# Minibinder mutations against a Nitrospirota response regulatory domain

The target is a response regulatory domain-containing protein from Nitrospirota.

Target sequence: MERYNILMVDDEPNVISSLKRIFMDEPYDIYEANSASEGLEMFKNHPIHVVISDERMPEVSGSEFLAMVRDKYPRTIRILLTGYASIEAAMKAINKGEIFRFFTKPWDETEIREAVRAAIVRYNIDSN

Starting minibinder: MLSREYIREQLYKAARFISKYYGVEFTPEEVESVFDEAIRKNGYDEKTFLTIMDLFLDLVYSR

The predicted pose of the binder on its target:
Amino acid sequence: MERYNILMVDDEPNVISSLKRIFMDEPYDIYEANSASEGLEMFKNHPIHVVISDERMPEVSGSEFLAMVRDKYPRTIRILLTGYASIEAAMKAINKGEIFRFFTKPWDETEIREAVRAAIVRYNIDSN
Amino acid sequence: MLSREYIREQLYKAARFISKYYGVEFTPEEVESVFDEAIRKNGYDEKTFLTIMDLFLDLVYSR
């Protein structure tokens, strides 16, 4: 059975716990990081297929982190969680990190589950 | 809350940006569907802007 590696990056453990519950029945191995630097370390040790990052983090924001991921690990599909965004902010995030999907907090569980499934499909398309 | 006209301005701004960034064209029907769905989900609120952007991205990646 093929399993996929999902990295969740958020400095709030409750958010990561909530996200993990959404994917309990999916064929995913979930990796966690509480900062951008910890997240980048996870990429060194694991082949991450999809990364979900919160926008608001100390020192390095989610959009800055995902821009680094795009530059260093371009095959990884990037998803940004943000509590609030303007059209201008979303455009900047896409320009920097080529974001696949955006979600607000609180999120719709069905939509984020489907988005990660679509991210896996996109990852596989891009790898062929 | 935000006016319908202001949200529609932001809708067109998003559509133009995504079209240029990804080299795609959106039909008037697709643009209106994004507007209707985003309003249905979030109403006349700032959260609707992120939903608009995400729906356009979904159109790009499903094609």
């Amino acid at each position: 059975m093929e399993r996929y590696n999902i990295l969740m990056v958020d400095d709030e453990p409750n958010v990561i716990s909530s996200l993990k519950r959404i994917f309990m029945d999916e064929p995913y191995d979930i990796y966690e990081a509480n900062s951008a630097s910890e997240g980048l370390e996870m990429f060194k040790n694991h082949p991450i297929h999809v990364v979900i990052s919160d926008e608001r983090m100390p020192e390095v924001s989610g959009s800055e982190f995902l821009a680094m991921v795009r530059d260093k690990y371009p095959r990884t599909i990037r998803i940004l969680l943000t509590g609030y965004a303007s059209i201008e902010a979303a455009m900047k995030a896409i320009n920097k990190g080529e974001i696949f999907r955006f979600f607000t907090k609180p999120w719709d569980e069905t939509e984020i589950r489907e988005a990660v499934r679509a991210a896996i499909v996109r990852y596989n398309i891009d790898s062929n | 809350m935000l006016s319908r006209e202001y949200i529609r301005e932001q809708l067109y701004k998003a559509a133009r940006f995504i079209s240029k960034y990804y080299g795609v064209e959106f039909t008037p029907e697709e643009v209106e569907s994004v507007f209707d769905e985003a309003i249905r989900k979030n109403g006349y609120d700032e959260k609707t802007f992120l939903t608009i952007m995400d729906l356009f991205l979904d159109l790009v990646y499903s094609r």

All structures here, and all gains, losses and neutral effects, are computational estimates rather than measurements.

## 1. F49L

F49L was expected to leave the complex about as stable as that of the template, the best design so far. In the binder's third helix, F49 lay against target S86 and I87, whereas leucine reached only I87. The aromatic ring seemed dispensable, but the starting design remained the template.

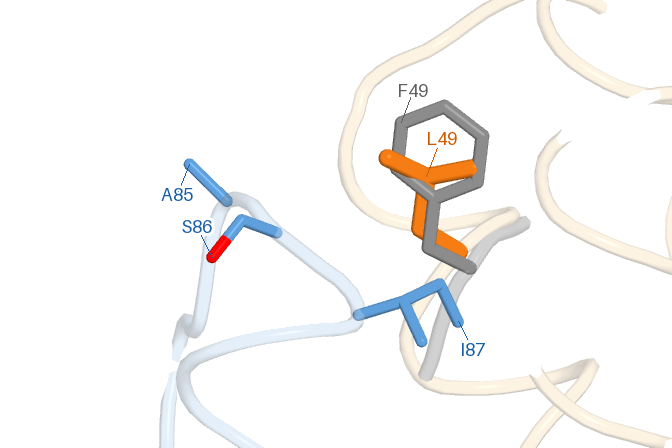
F49L beside target A85, S86 and I87, with the old side chain gray, the new one orange and target residues blue. Dashes in these pictures mark polar contacts in a single prediction; a bond that most other predictions lack is treated as absent in the text.

## 2. K13E

Taken on its own, K13E appeared to strongly disfavor predicted binding. In the first helix, K13 had packed on target I87 and M91 and formed a salt bridge with target E88. The variant could not be placed reliably. Charge repulsion from E88 may have contributed, at least in this background.

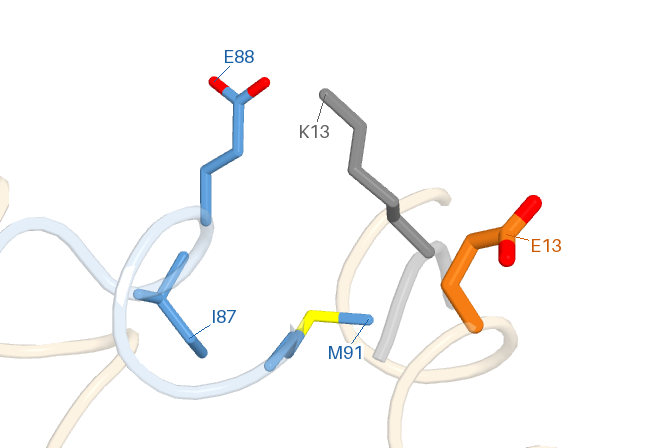
K13E with target I87, E88 and M91.

## 3. D58E

In simulations, the D58E variant was predicted to bind far less favorably than the template. D58, in the third helix, had formed a salt bridge with target R101. Glutamate keeps the charge and adds just one methylene, yet no dependable binding mode emerged. The contacts did not explain this.

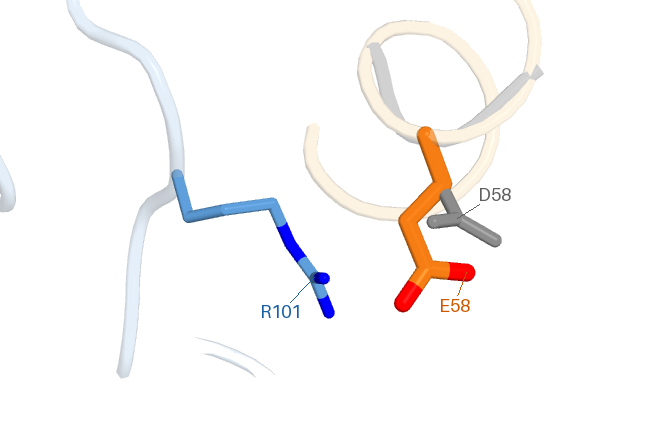
D58E near target R101, laid onto the template's pose.

## 4. E46A, F49V, D58K

Together, E46A, F49V and D58K greatly hindered predicted binding, leaving the pose uncertain. Binder E46 had only grazed target Y84 and A85. Valine offered less surface to target I87, and lysine put a positive charge opposite target R101. Either could have hurt, but neither was isolated.

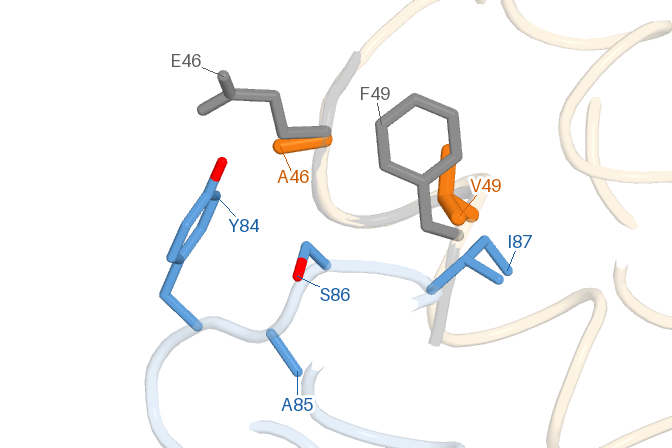
F49V and E46A near target Y84, A85, S86 and I87, laid onto the template's pose.

## 5. F17L, F49K, D54E

F17L, F49K and D54E were expected to weaken the complex severely, and gave no convincing pose. In the first helix, F17 had covered target M91, I94 and N95. In the third, D54 had paired with target R101 and hydrogen-bonded to the target's F102 backbone. Shrinking one side chain, lengthening the other and placing a charge beside target I87 were all plausible costs.

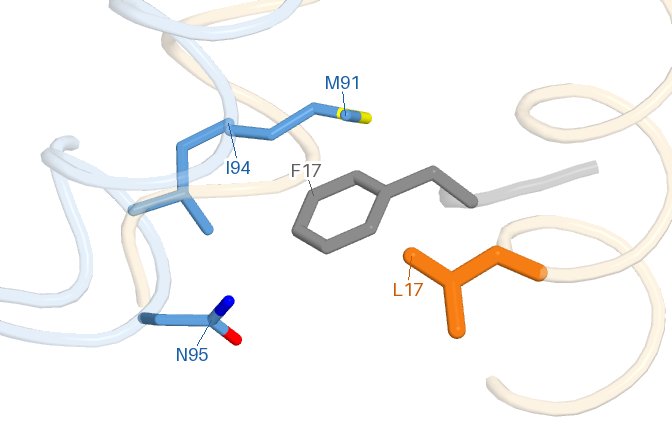
F17L near target M91, I94 and N95, laid onto the template's pose.

## 6. K13E, D54N, D58E

Taken together, K13E, D54N and D58E appeared to favor predicted binding, and this variant became the template. E13 lost target I87 and E88 but still touched M91. N54 gave up the salt bridge to target R101, kept the backbone hydrogen bond to target F102 and packed on both. E58 packed on R101 and retained its own salt bridge. Elsewhere, binder Y21 gained packing and a hydrogen bond with target E98, and binder L50 reached target A85.

Two of these mutations had fared very poorly alone, so context mattered. Neutral asparagine may have eased the crowding of negative charge around R101, although D54N was never tested by itself.

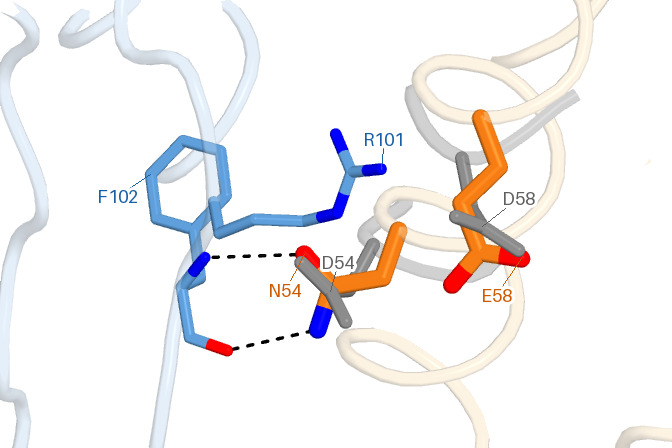
D54N and D58E with target R101 and F102.

## 7. E13K, Y21K, Y61F

The variant with E13K, Y21K and Y61F was computed to bind much less favorably than the template. K13 recovered its salt bridge to target E88, and F61 kept tyrosine's contacts with target F100 and R122. In the first helix, K21 still touched target I94, as binder Y22 now did too, but lost the hydrogen bonds to the I94 backbone and target E98. Losing Y21 was therefore the likeliest cause, though unproven.

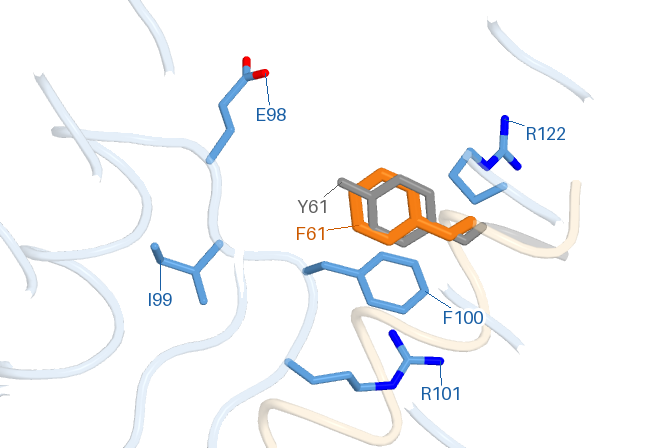
Y61F with target E98, I99, F100, R101 and R122.

## 8. Q10E, A14K, E58M

For this binder, Q10E, A14K and E58M sharply hindered predicted binding, with no reliable pose. Q10 and A14, in the first helix, had both rested on target I87, a hydrophobic side chain that probably suits charged neighbors poorly. Methionine at binder position 58 also could not form a salt bridge with target R101.

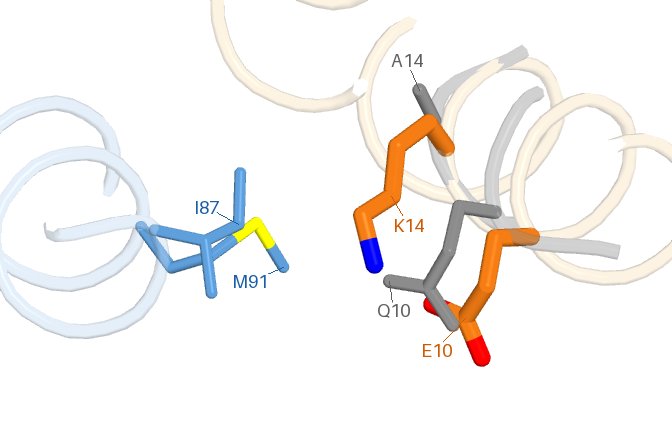
A14K and Q10E with target I87 and M91.

## 9. F17Y, E46Y, F49Y

F17Y, E46Y and F49Y were expected to weaken the complex greatly, and its arrangement was unresolved. Both binder phenylalanines had met largely nonpolar surface, around target M91, I94 and I87, where added hydroxyls might lack partners. The bulky tyrosine at peripheral binder position 46 was another possible cause.

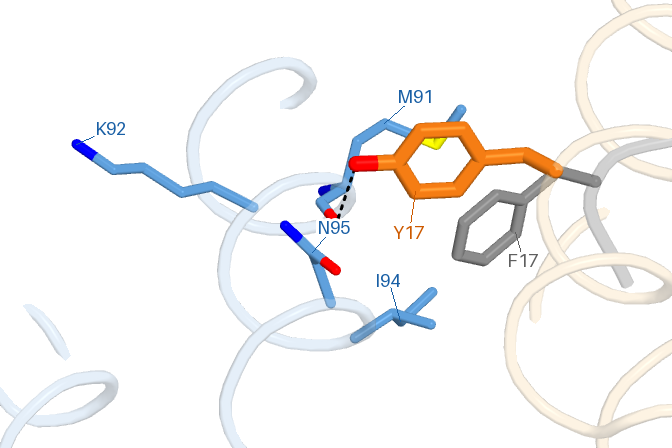
F17Y with target M91, K92, I94 and N95.

## 10. E13N, K41Q, N54K

As a set, E13N, K41Q and N54K appeared to strongly disfavor predicted binding, and no trustworthy pose resulted. E13 had touched target M91. Glutamine could not reproduce the salt bridge from K41, in the second helix, to target E111. Lysine at binder position 54 may have been repelled by target R101 and lost the hydrogen bond to target F102.

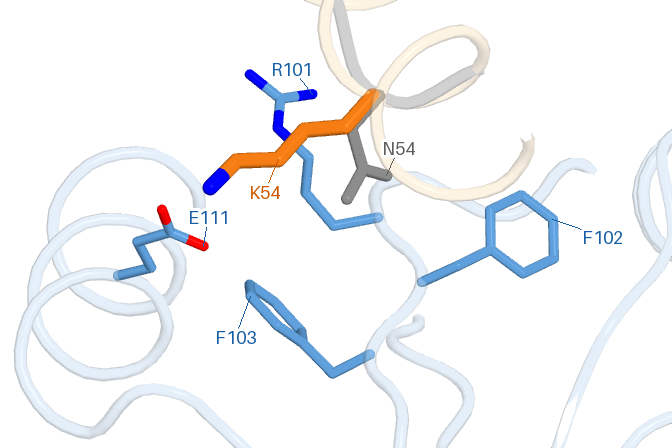
N54K near target R101, F102, F103 and E111, laid onto the template's pose.

## 11. F49L

In simulations, the F49L variant was predicted to bind more favorably than the current template, and replaced it. As in variant 1, leucine kept target I87 and let go of target S86. The same contact change had been roughly neutral there, so these contacts did not explain the gain. The mutations adopted in between may have altered the fit.

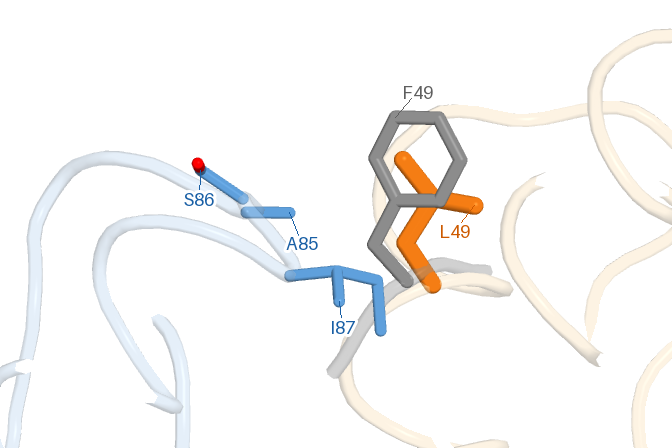
F49L with target A85, S86 and I87.

## 12. F17Y, M53F, E58Y

Combined, F17Y, M53F and E58Y badly hindered predicted binding, leaving no credible pose. In the third helix, M53 had nestled among target I87, A90, I94 and F102, where a rigid ring may fit less easily than flexible methionine. The new tyrosines could also have altered contacts with target M91, I94, N95 and R101, so the cause remained ambiguous.

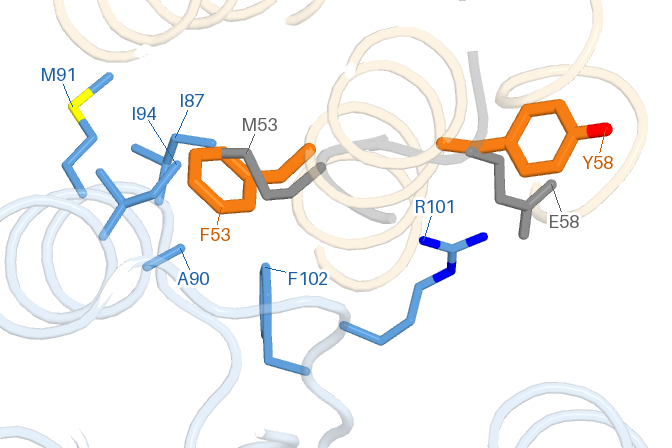
M53F and E58Y with target I87, A90, M91, I94, R101 and F102.

## 13. A14V, F17M, L49T

A14V, F17M and L49T were expected to weaken the complex considerably. V14 added target M91 to its contact with target I87, but M17 lost target I94 and N95, and T49 only brushed I87. Binder E13 left M91, and binder Y21 lost its hydrogen bonds to target I94 and E98. New contacts from binder Y21, Y22 and M53 did not compensate. Reduced hydrophobic coverage may have shifted the first helix.

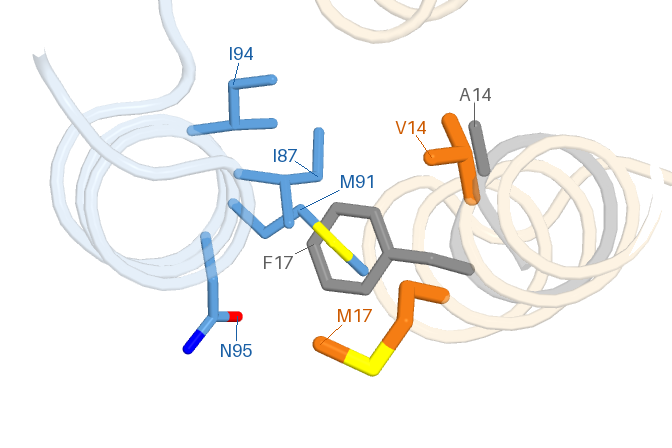
F17M and A14V with target I87, M91, I94 and N95.

## 14. Q10I, K47I, Y61F

Taken together, Q10I, K47I and Y61F appeared to heavily disfavor predicted binding, and the pose was indeterminate. Q10 had packed on target I87, while K47, in the third helix, had skimmed target A85, T104 and P106. Y61F had preserved its contacts in variant 7, but that variant also fared poorly, so it could not be assumed harmless. The contacts identified no single cause.

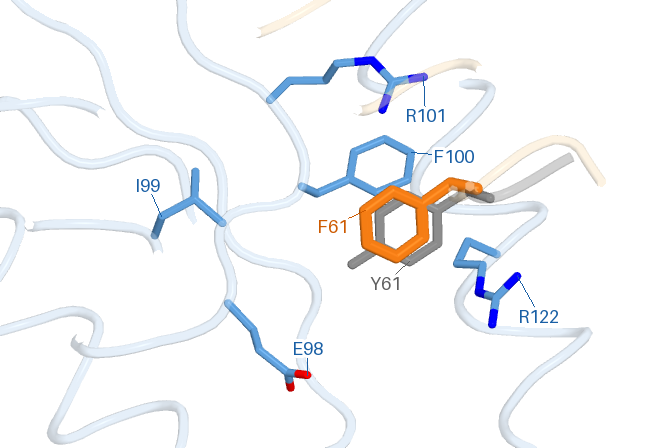
Y61F with target E98, I99, F100, R101 and R122.

## 15. E46L, M53I, E58M

The variant with E46L, M53I and E58M was computed to bind far less favorably than the template, and settled into no clear pose. Branched isoleucine may have fitted poorly in methionine's place between target I87, A90, I94 and F102. The other mutations removed negative charges beside target A85 and R101, and could also have contributed.

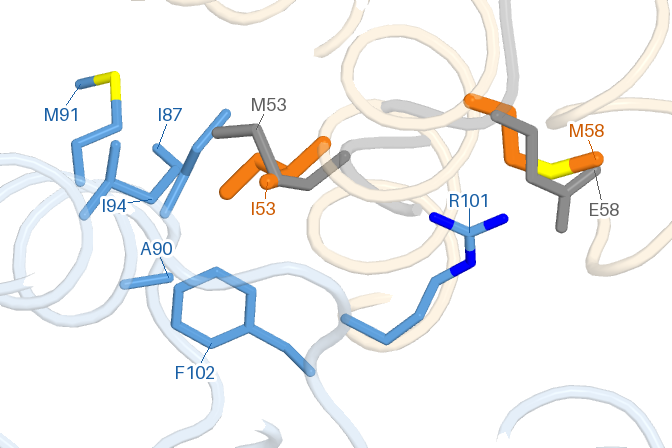
M53I and E58M with target I87, A90, M91, I94, R101 and F102.

## 16. I18L, D45E, T48A

For this binder, I18L, D45E and T48A helped predicted binding, and all were carried into the template. Binder residue 18, in the first helix, only grazed target I94 before and after. Residue 45, in a loop, and residue 48, in the third helix, had no lasting target contact. Direct contacts thus offered no explanation. Leucine and alanine favor helices more than isoleucine and threonine do, so the binder's own fold may have benefited.

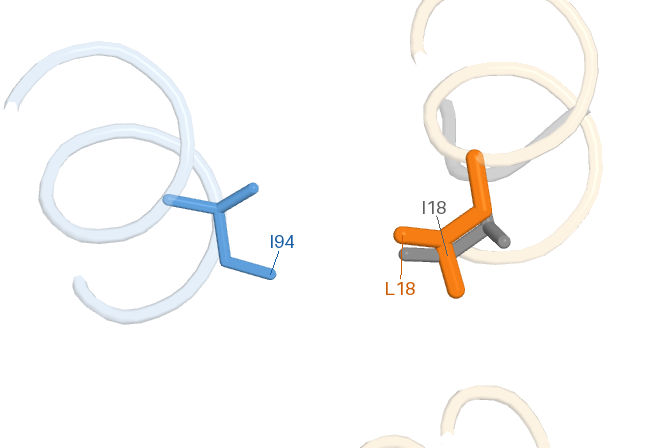
I18L with target I94.

## 17. E46D, K47E, E58S

E46D, K47E and E58S were expected to leave the complex essentially unchanged, and were not adopted. Binder residues 46 and 47 still brushed target A85, though 47 lost its light contacts with target T104 and P106. S58 scarcely reached target R101, on which E58 had packed, by now without a salt bridge. These positions apparently tolerated some polar replacements.

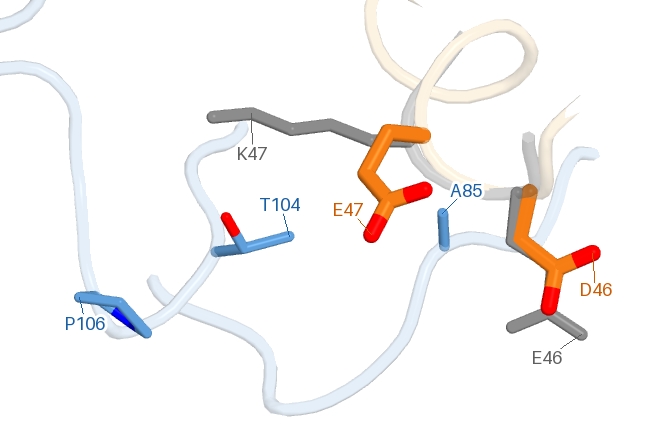
K47E and E46D with target A85, T104 and P106.

## The final design and the target's preferences

The best design was variant 16, carrying K13E, I18L, D45E, T48A, F49L, D54N and D58E. It was predicted to bind far better than the start, with a confidently modelled interface.

Final minibinder: MLSREYIREQLYEAARFLSKYYGVEFTPEEVESVFDEAIRKNGYEEKALLTIMNLFLELVYSR

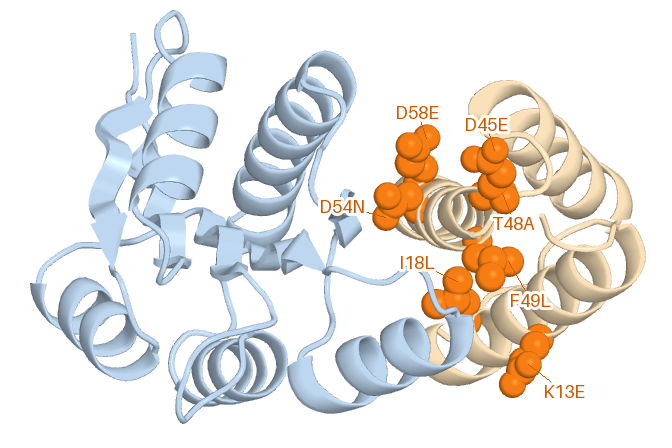
The whole final complex, with the target pale blue, the binder pale orange and side chains that differ from the start as orange spheres.

The predictions favored hydrophobic coverage of target I87, A90, M91, I94 and F102. The binder supplied it with small A14, aromatic F17, flexible M53 and leucines at 49, 50 and 57, while Q10 and E13 flanked the patch.

Around this core, the favored design used binder Y21 to hydrogen-bond with target E98 and the I94 backbone, and neutral N54 to bond with the target's F102 backbone. Binder K41 paired with target E111, and binder Y61 lay against target F100 and R122. Salt bridges to target E88 and R101 were absent from the final model, and binder position 58 accepted glutamate or serine in suitable backgrounds.

The predictions disfavored variants that put positive charge opposite target R101, put lysine or threonine against target I87 at binder position 49, or replaced binder F17, Y21 or M53. These warnings came from combined mutations, so each remained tentative. Even single mutations changed their predicted effect with the background, which argued for retesting them whenever the template changed.